# Point mutations in a minibinder against prefoldin subunit alpha

The target is prefoldin subunit alpha from a Candidatus Woesearchaeota archaeon.

Target sequence: MSDEMQKKYVEFQVLQQQLQQLYQQIQQIDTQLTELNNVVVSLDDFKLLKKGSEMLVPLASGIFAYAELKQAEMVRVNVGSNVSVKKSIGDTVNLVKAQIKELDDYKTKLVANFTHVNEYVHMLQHELIKQSKKEETEQKAEE

Starting binder: SRERIATAVDVPRRKGESDEELRERAEDAGMEIAAQLEAQGFTVLILLPPPSKDAIRVRLIAER

Co-folded model of the target and the binder:
Amino acid sequence: MSDEMQKKYVEFQVLQQQLQQLYQQIQQIDTQLTELNNVVVSLDDFKLLKKGSEMLVPLASGIFAYAELKQAEMVRVNVGSNVSVKKSIGDTVNLVKAQIKELDDYKTKLVANFTHVNEYVHMLQHELIKQSKKEETEQKAEE
Amino acid sequence: SRERIATAVDVPRRKGESDEELRERAEDAGMEIAAQLEAQGFTVLILLPPPSKDAIRVRLIAER
Repeated sequence: MSDEMQKKYVEFQVLQQQLQQLYQQIQQIDTQLTELNNVVVSLDDFKLLKKGSEMLVPLASGIFAYAELKQAEMVRVNVGSNVSVKKSIGDTVNLVKAQIKELDDYKTKLVANFTHVNEYVHMLQHELIKQSKKEETEQKAEE
Repeated sequence: SRERIATAVDVPRRKGESDEELRERAEDAGMEIAAQLEAQGFTVLILLPPPSKDAIRVRLIAER
């Protein structure tokens, strides 16, 4: 194997690891987007509630307590680092939708990077196979 | 991260049924679905919004 082929093979291996990392990041973002979209659905359902709306809240498996909604205008939102703030339902929906937009934009960037790296990796793989066959043929001719 | 399900069932009002009677049937419907989800390992919150003209849409939020 020539020095040039060895350098290309090492590059191929490094980029394969990068593709695997990008793929894992994209899958994690898809999971997060699914969860955030479910949050929006739940918040939209909450908008249908009024003060005094009934809920059945879980105490244990198969056991539910009757509860009434104290107020339907505000929710408590954990904004990270164990900090909780009070926000309206509308503001909370807008917050979650902004998070969805940010993740969606980031995913688009990662997918573009994955596509570009993947195309280059396939070209490297093709060149490595082609060069390997050429060197094998030349070796046999010299014998 | 936790697996989350949001689902709903429409419980239609019967002819002459009071809001209270409809709410009780909606509670029963919600409890039936909650039992199925609890059998799958979920913890379930049941939401009983005010009835629409002809139904209550019982909503369930489940996590495991």

All structures here are predictions, and the binding outcomes were computed from them rather than measured.

## 1. Pro49Leu

Binder Pro49, in the loop after strand 2, only grazed the target's Leu48 and Leu49. With leucine there, predicted affinity was higher, and this mutant became the template. The new side chain packed against both target leucines and reached Asp45, probably filling a partly hydrophobic patch that proline had left open.

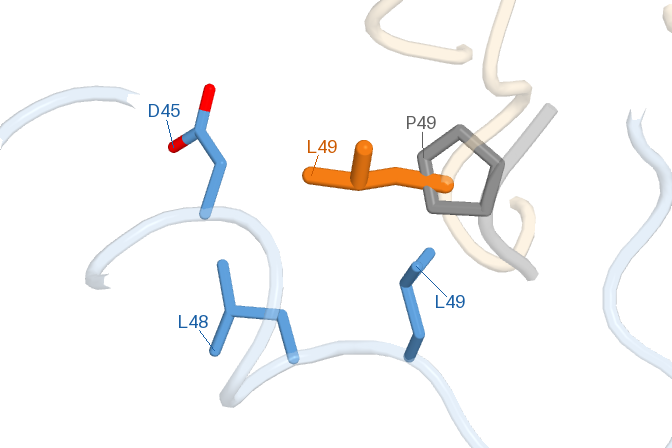
Pro49Leu beside target Asp45, Leu48 and Leu49, with the old side chain gray, the new one orange and target residues blue. The close-ups each come from a single predicted structure, whose polar contacts are dashed; some don't hold up in repeat predictions, and the text doesn't count them.

## 2. Pro50Ile

The next loop residue, binder Pro50, rested on target Leu48, Leu49 and Lys50. By the model, the isoleucine mutant was far less likely to bind. It kept the leucine contacts and traded Lys50 for Asp45, while binder Glu27 lost its packing on target Glu54 and Leu56. Proline's ring restricts the backbone, so it may have been holding the loop in shape.

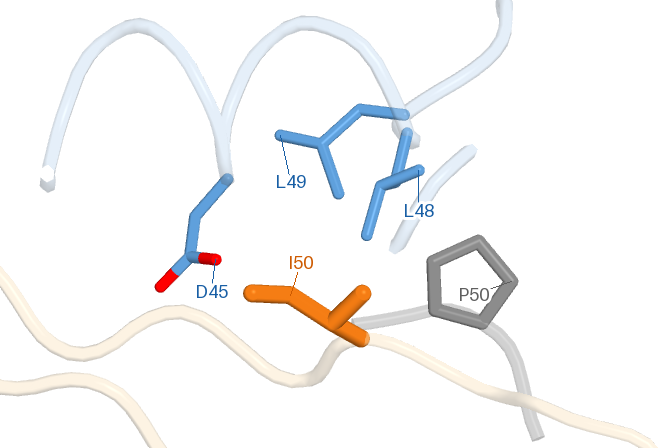
Pro50Ile near target Asp45, Leu48 and Leu49, with the old binder laid onto the new pose.

## 3. Val44Tyr

Val44, on binder strand 2, brushed target Leu56, Pro58 and Phe64. Tyrosine lowered the predicted affinity. The ring did pack on Pro58 and Phe64, but binder Met31 lost target Leu56, and binder Glu38 lost its hydrogen bond to the target's Gly62 backbone. The extra bulk probably crowded these neighbours.

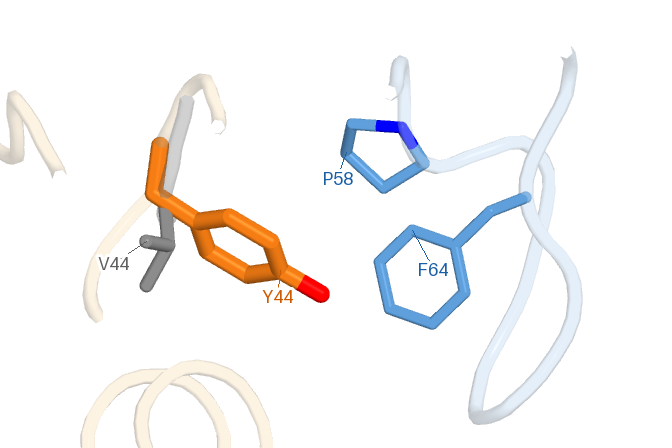
Val44Tyr with target Pro58 and Phe64.

## 4. Ala6Gly

On binder strand 1, Ala6 lay against target Asn38. Removing its methyl group left predicted affinity about the same. Glycine made only a glancing contact with target Ser42, so the methyl seems to have contributed little. The template kept alanine.

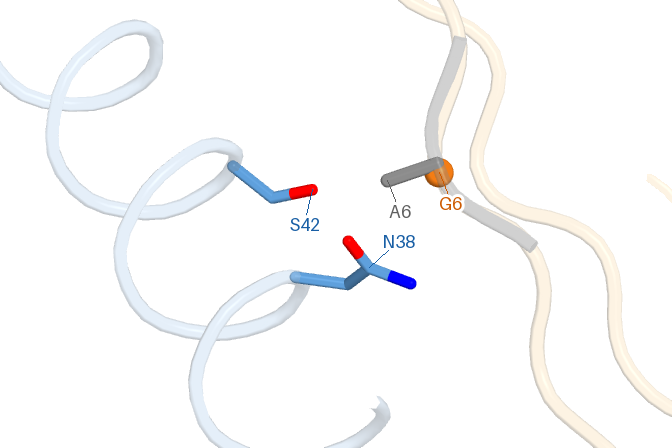
Ala6Gly with target Asn38 and Ser42.

## 5. Arg4Tyr

Binder Arg4, also on strand 1, packed on target Val39. The tyrosine mutant was more likely to bind, by the model, and became the template, with Leu49 carried along. Tyr4 lay along the target helix against Glu35, Asn38, Val39 and Ser42, hydrogen bonding to Ser42 and, through its backbone, to Asn38. A flat ring with a polar tip plausibly suits this mixed surface better than a flexible, charged chain.

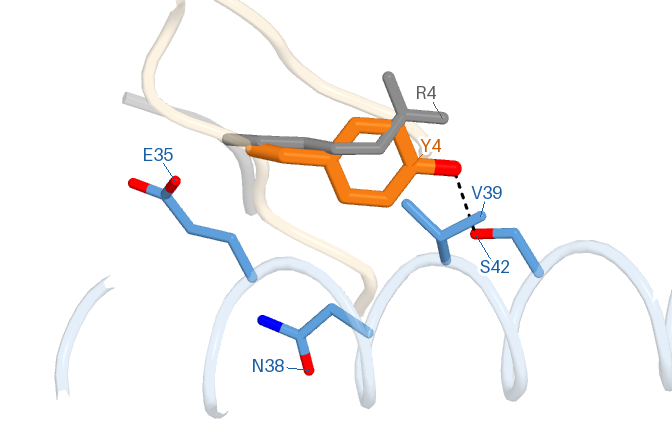
Arg4Tyr with target Glu35, Asn38, Val39 and Ser42.

## 6. Arg23Lys

Arg23, in the binder's helix, leaned on target Glu54. Lysine made no real difference to predicted affinity and was not adopted. It formed a salt bridge with Glu54, while binder Glu27 stopped packing on that residue. Either basic side chain appeared to serve here.

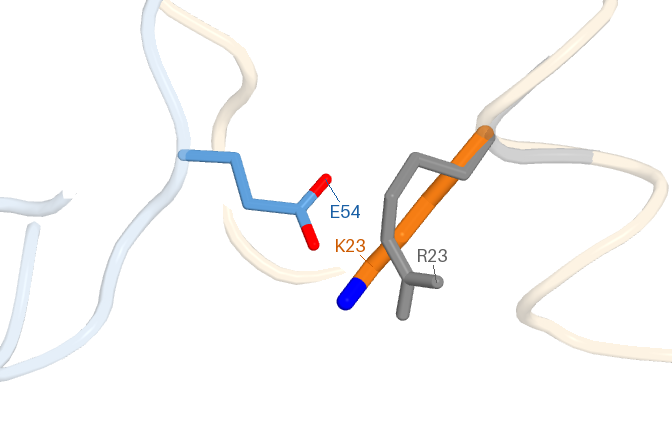
Arg23Lys with target Glu54.

## 7. Pro50Val

This mutation again replaced the binder proline that sat on target Leu48, Leu49 and Lys50. Predicted affinity was much lower. Valine held on to Leu48 alone, and binder Glu27 again lost its packing on target Glu54 and Leu56. Isoleucine and valine are both hydrophobic and beta-branched, so their shared result suggests that hydrophobicity cannot stand in for proline's geometry.

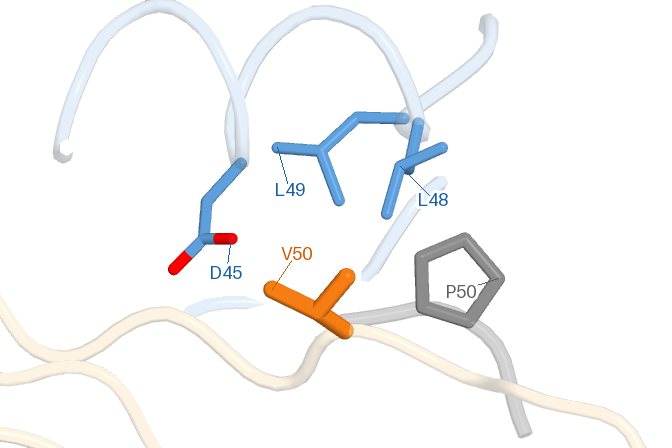
Pro50Val near target Asp45, Leu48 and Leu49, with the old binder laid onto the new pose.

## 8. Ile5Lys

Binder Ile5, on strand 1, had only a faint contact with target Asn38. The model found the lysine mutant about as likely to bind, and the template stayed as it was. Lysine was just as peripheral. Binder Tyr4 lost its backbone hydrogen bond to Asn38, suggesting that this bond alone was not decisive.

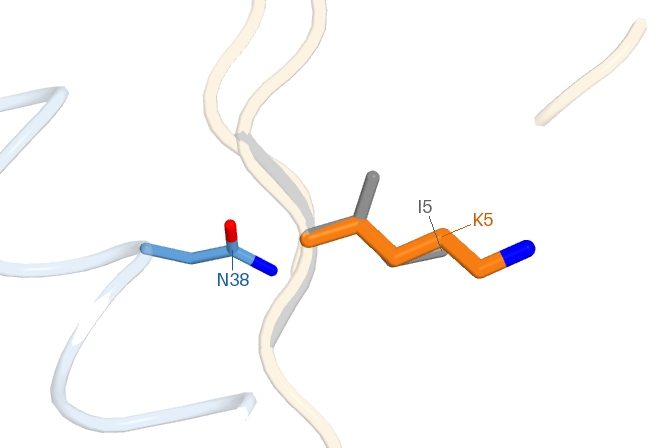
Ile5Lys with target Asn38.

## 9. Gln36Glu

Gln36, in the binder's helix, had no lasting contact with the target. Predicted affinity was essentially unchanged with glutamate, which was not kept. It did not reach the target either, so the added charge presumably had little to act on.

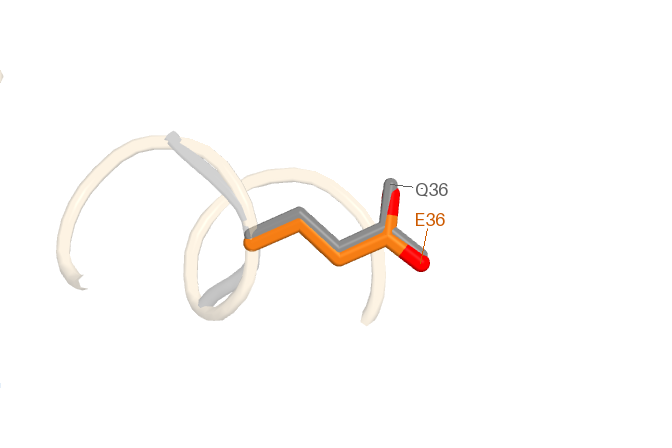
Gln36Glu, with no target residue close enough to draw.

## 10. Glu63Thr

Glu63, on binder strand 3, likewise sat clear of the target. Threonine left the computed chance of binding about level and was not adopted. It too stayed off the interface, and a new backbone hydrogen bond from binder Glu3 to target Glu35 brought no evident benefit.

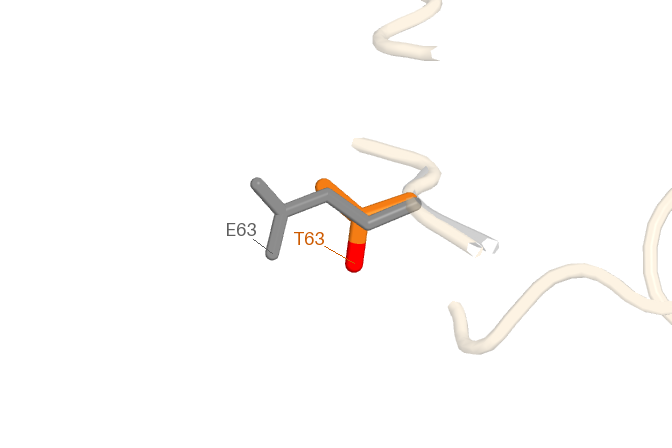
Glu63Thr, with no target residue near enough to show.

## 11. Leu49Thr

The template's Leu49 packed on target Asp45, Leu48 and Leu49. With threonine, the binder was much less likely to bind, by the model. The shorter, more polar residue kept the target leucines but missed Asp45, and binder Tyr4 lost its contacts with target Glu35 and Asn38. Like the original proline, threonine was probably too small to fill the site.

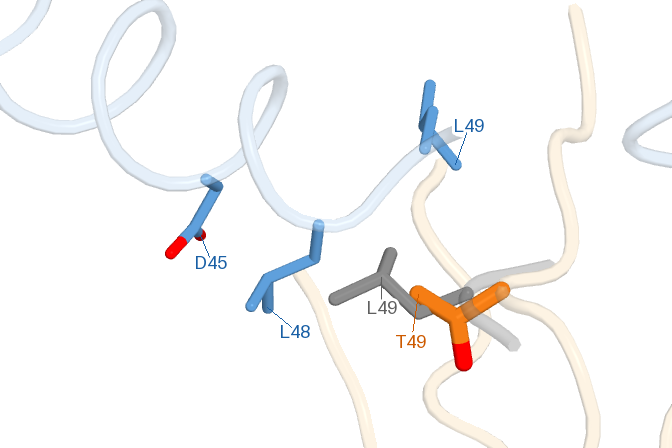
Leu49Thr with target Asp45, Leu48 and Leu49.

## 12. Thr43Ser

Binder Thr43, on strand 2, packed against target Pro58. Predicted affinity hardly moved with serine, and the template kept threonine. Lacking the methyl group, serine only skimmed Pro58, so this contact was probably minor.

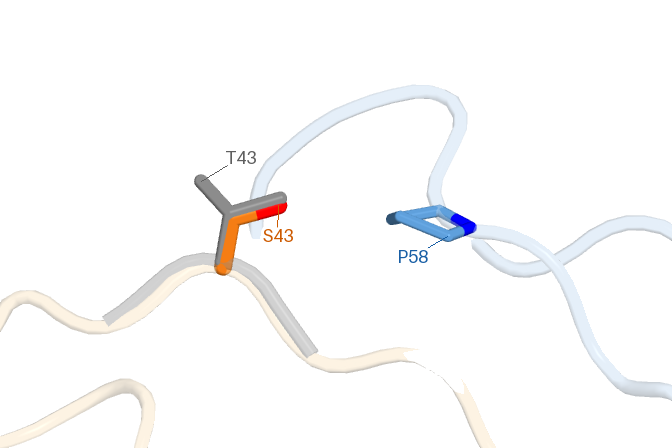
Thr43Ser with target Pro58.

## 13. Glu38Arg

From the binder's helix, Glu38 packed on target Ser61 and Phe64 and hydrogen bonded to the Gly62 backbone. Reversing the charge with arginine gave lower predicted affinity. Arginine touched the same residues but made no hydrogen bond, and binder Val44 came off Phe64. A carboxylate can accept a hydrogen bond from a backbone NH whereas arginine's side chain cannot, which may explain the preference.

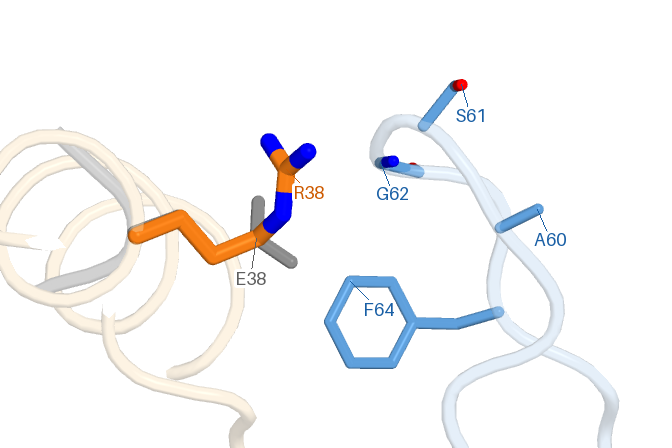
Glu38Arg with target Ala60, Ser61, Gly62 and Phe64.

## 14. Arg57Gln

Arg57, on binder strand 3, formed a salt bridge with target Asp45. The glutamine mutant had far lower predicted affinity. The neutral side chain found no steady partner, binder Leu49 lost target Asp45, and binder Pro50 lost target Leu48. The charge pair may also have helped seat the nearby loop.

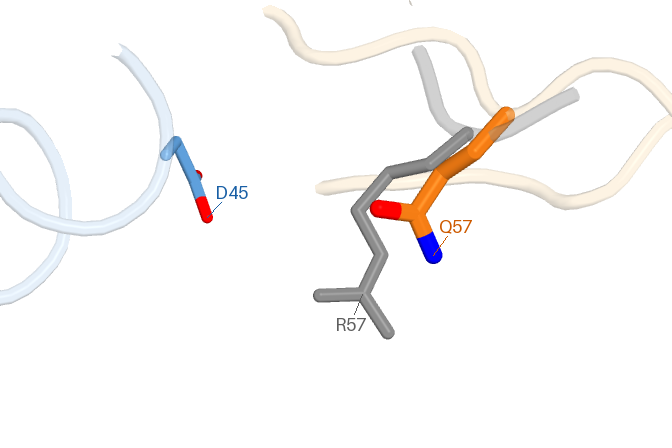
Arg57Gln with target Asp45.

## 15. Leu47Glu

Binder Leu47, on strand 2, packed on target Leu49 and Met55. By the model, glutamate made binding far less likely. It kept Met55 but lost Leu49, and binder Tyr4 and Ala6 gave up contacts with the target helix. Placing a carboxylate among hydrophobic side chains probably cost hydration without providing a charged partner.

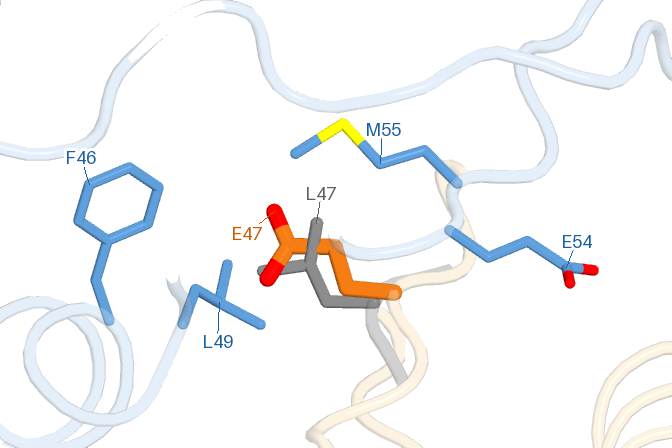
Leu47Glu with target Phe46, Leu49, Glu54 and Met55.

## 16. Glu38Lys

Lysine was next in place of binder Glu38, which touched target Ser61 and Phe64 and bonded to the Gly62 backbone. Predicted affinity fell steeply. Lysine packed on and hydrogen bonded to Ser61 but lost Gly62 and Phe64, and binder Val44 again left Phe64. Both basic residues thus missed the backbone bond, and lysine's poorer coverage of Phe64 may explain its larger drop.

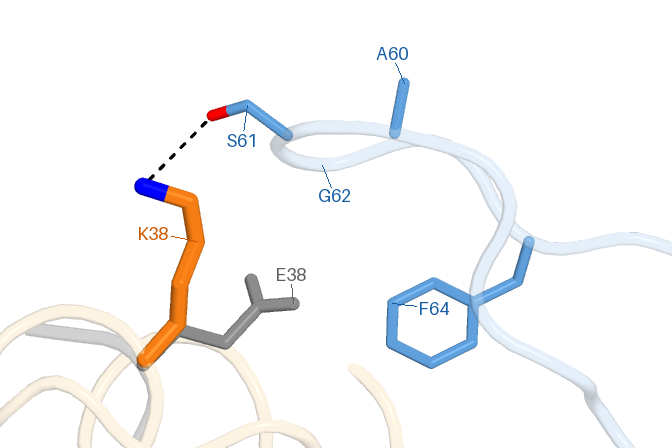
Glu38Lys with target Ala60, Ser61, Gly62 and Phe64.

## 17. Leu49Phe

Here phenylalanine replaced the binder leucine lying on target Asp45, Leu48 and Leu49. The mutant was less likely to bind, by the model. The ring touched the same residues, but binder Ala6 lost target Asn38 and Val41, and Tyr4 lost its backbone bond to Asn38. The larger group may have nudged the binder out of place, making leucine the best fit of the sizes tried.

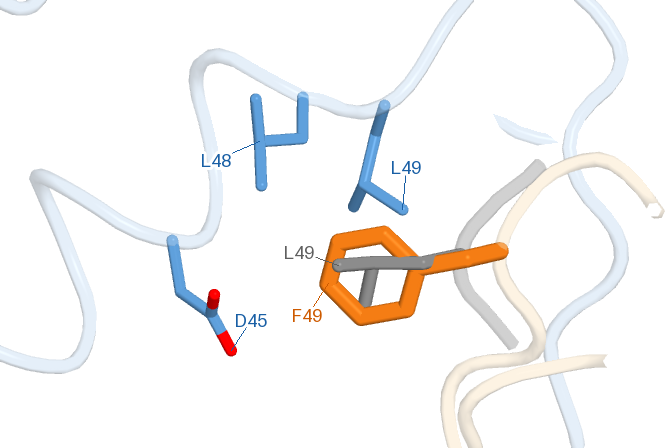
Leu49Phe with target Asp45, Leu48 and Leu49.

## 18. Glu3Asp

Glu3, on binder strand 1, was only loosely in contact with target Glu35. Aspartate gave much the same predicted affinity and was not carried forward. Its backbone hydrogen bonded to Glu35, but the two negative charges sat close together, and these effects may have cancelled.

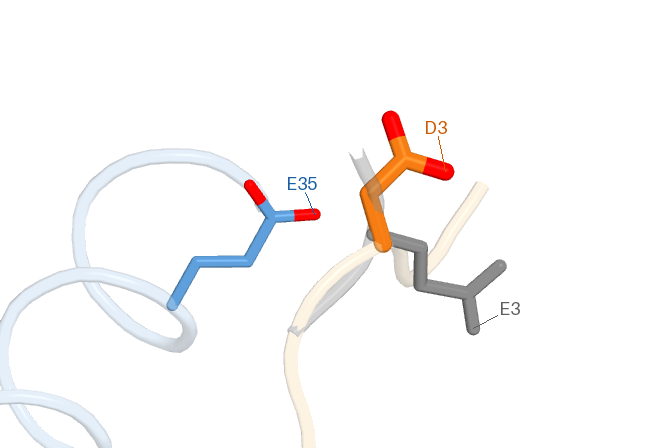
Glu3Asp with target Glu35.

## 19. Arg57Ser

Serine replaced binder Arg57, the salt-bridge partner of target Asp45. Predicted affinity was lower. Serine made no stable target contact, binder Leu49 lost Asp45, and binder Pro50 slipped off target Leu48 and Leu49. This again pointed to the charge pair supporting the loop, though the contacts do not explain why serine cost less than glutamine.

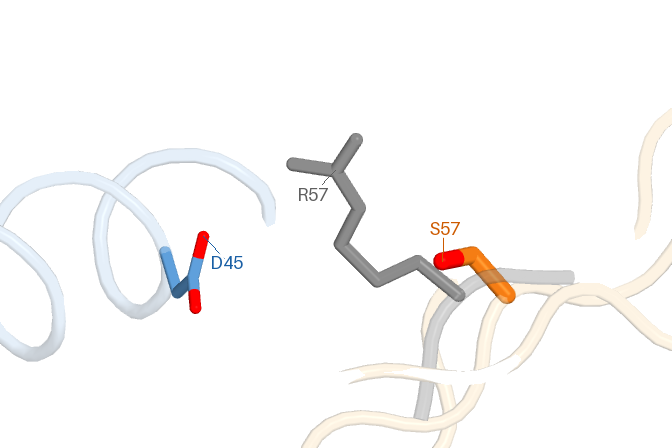
Arg57Ser with target Asp45.

## The best design and what this target wants

The best design was mutant 5, carrying Pro49Leu and Arg4Tyr. It had a confidently predicted interface and was far more likely to bind than the starting design, by the model.

Final binder: SREYIATAVDVPRRKGESDEELRERAEDAGMEIAAQLEAQGFTVLILLLPPSKDAIRVRLIAER

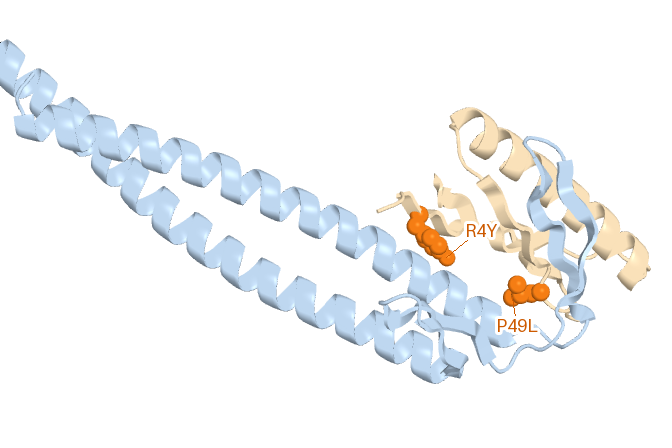
The final complex, with the target pale blue, the binder pale orange and side chains that differ from the start as orange spheres.

In the predicted complex, binder strand 2 paired with a target strand through backbone hydrogen bonds from Ile46 to target Leu56 and from Leu48 to target Glu54. Neither binder residue was mutated, so their side-chain preferences remain untested.

Around that pairing, the predictions favor a medium-sized hydrophobic residue at binder 49 against target Asp45, Leu48 and Leu49, followed by proline at 50, with leucine at 47 against target Leu49 and Met55. They favor tyrosine at binder 4 along the target helix from Glu35 to Ser42, arginine at 57 to pair with target Asp45, and glutamate at 38 to bond with the target's Gly62 backbone. The substitutions tried at binder positions 3, 5, 6, 23, 36, 43 and 63 mattered little.

The predictions argue against aromatic bulk at binder 44 or 49, small residues at 49, beta-branched residues at 50, an acid at 47, a base at 38 and loss of the positive charge at 57.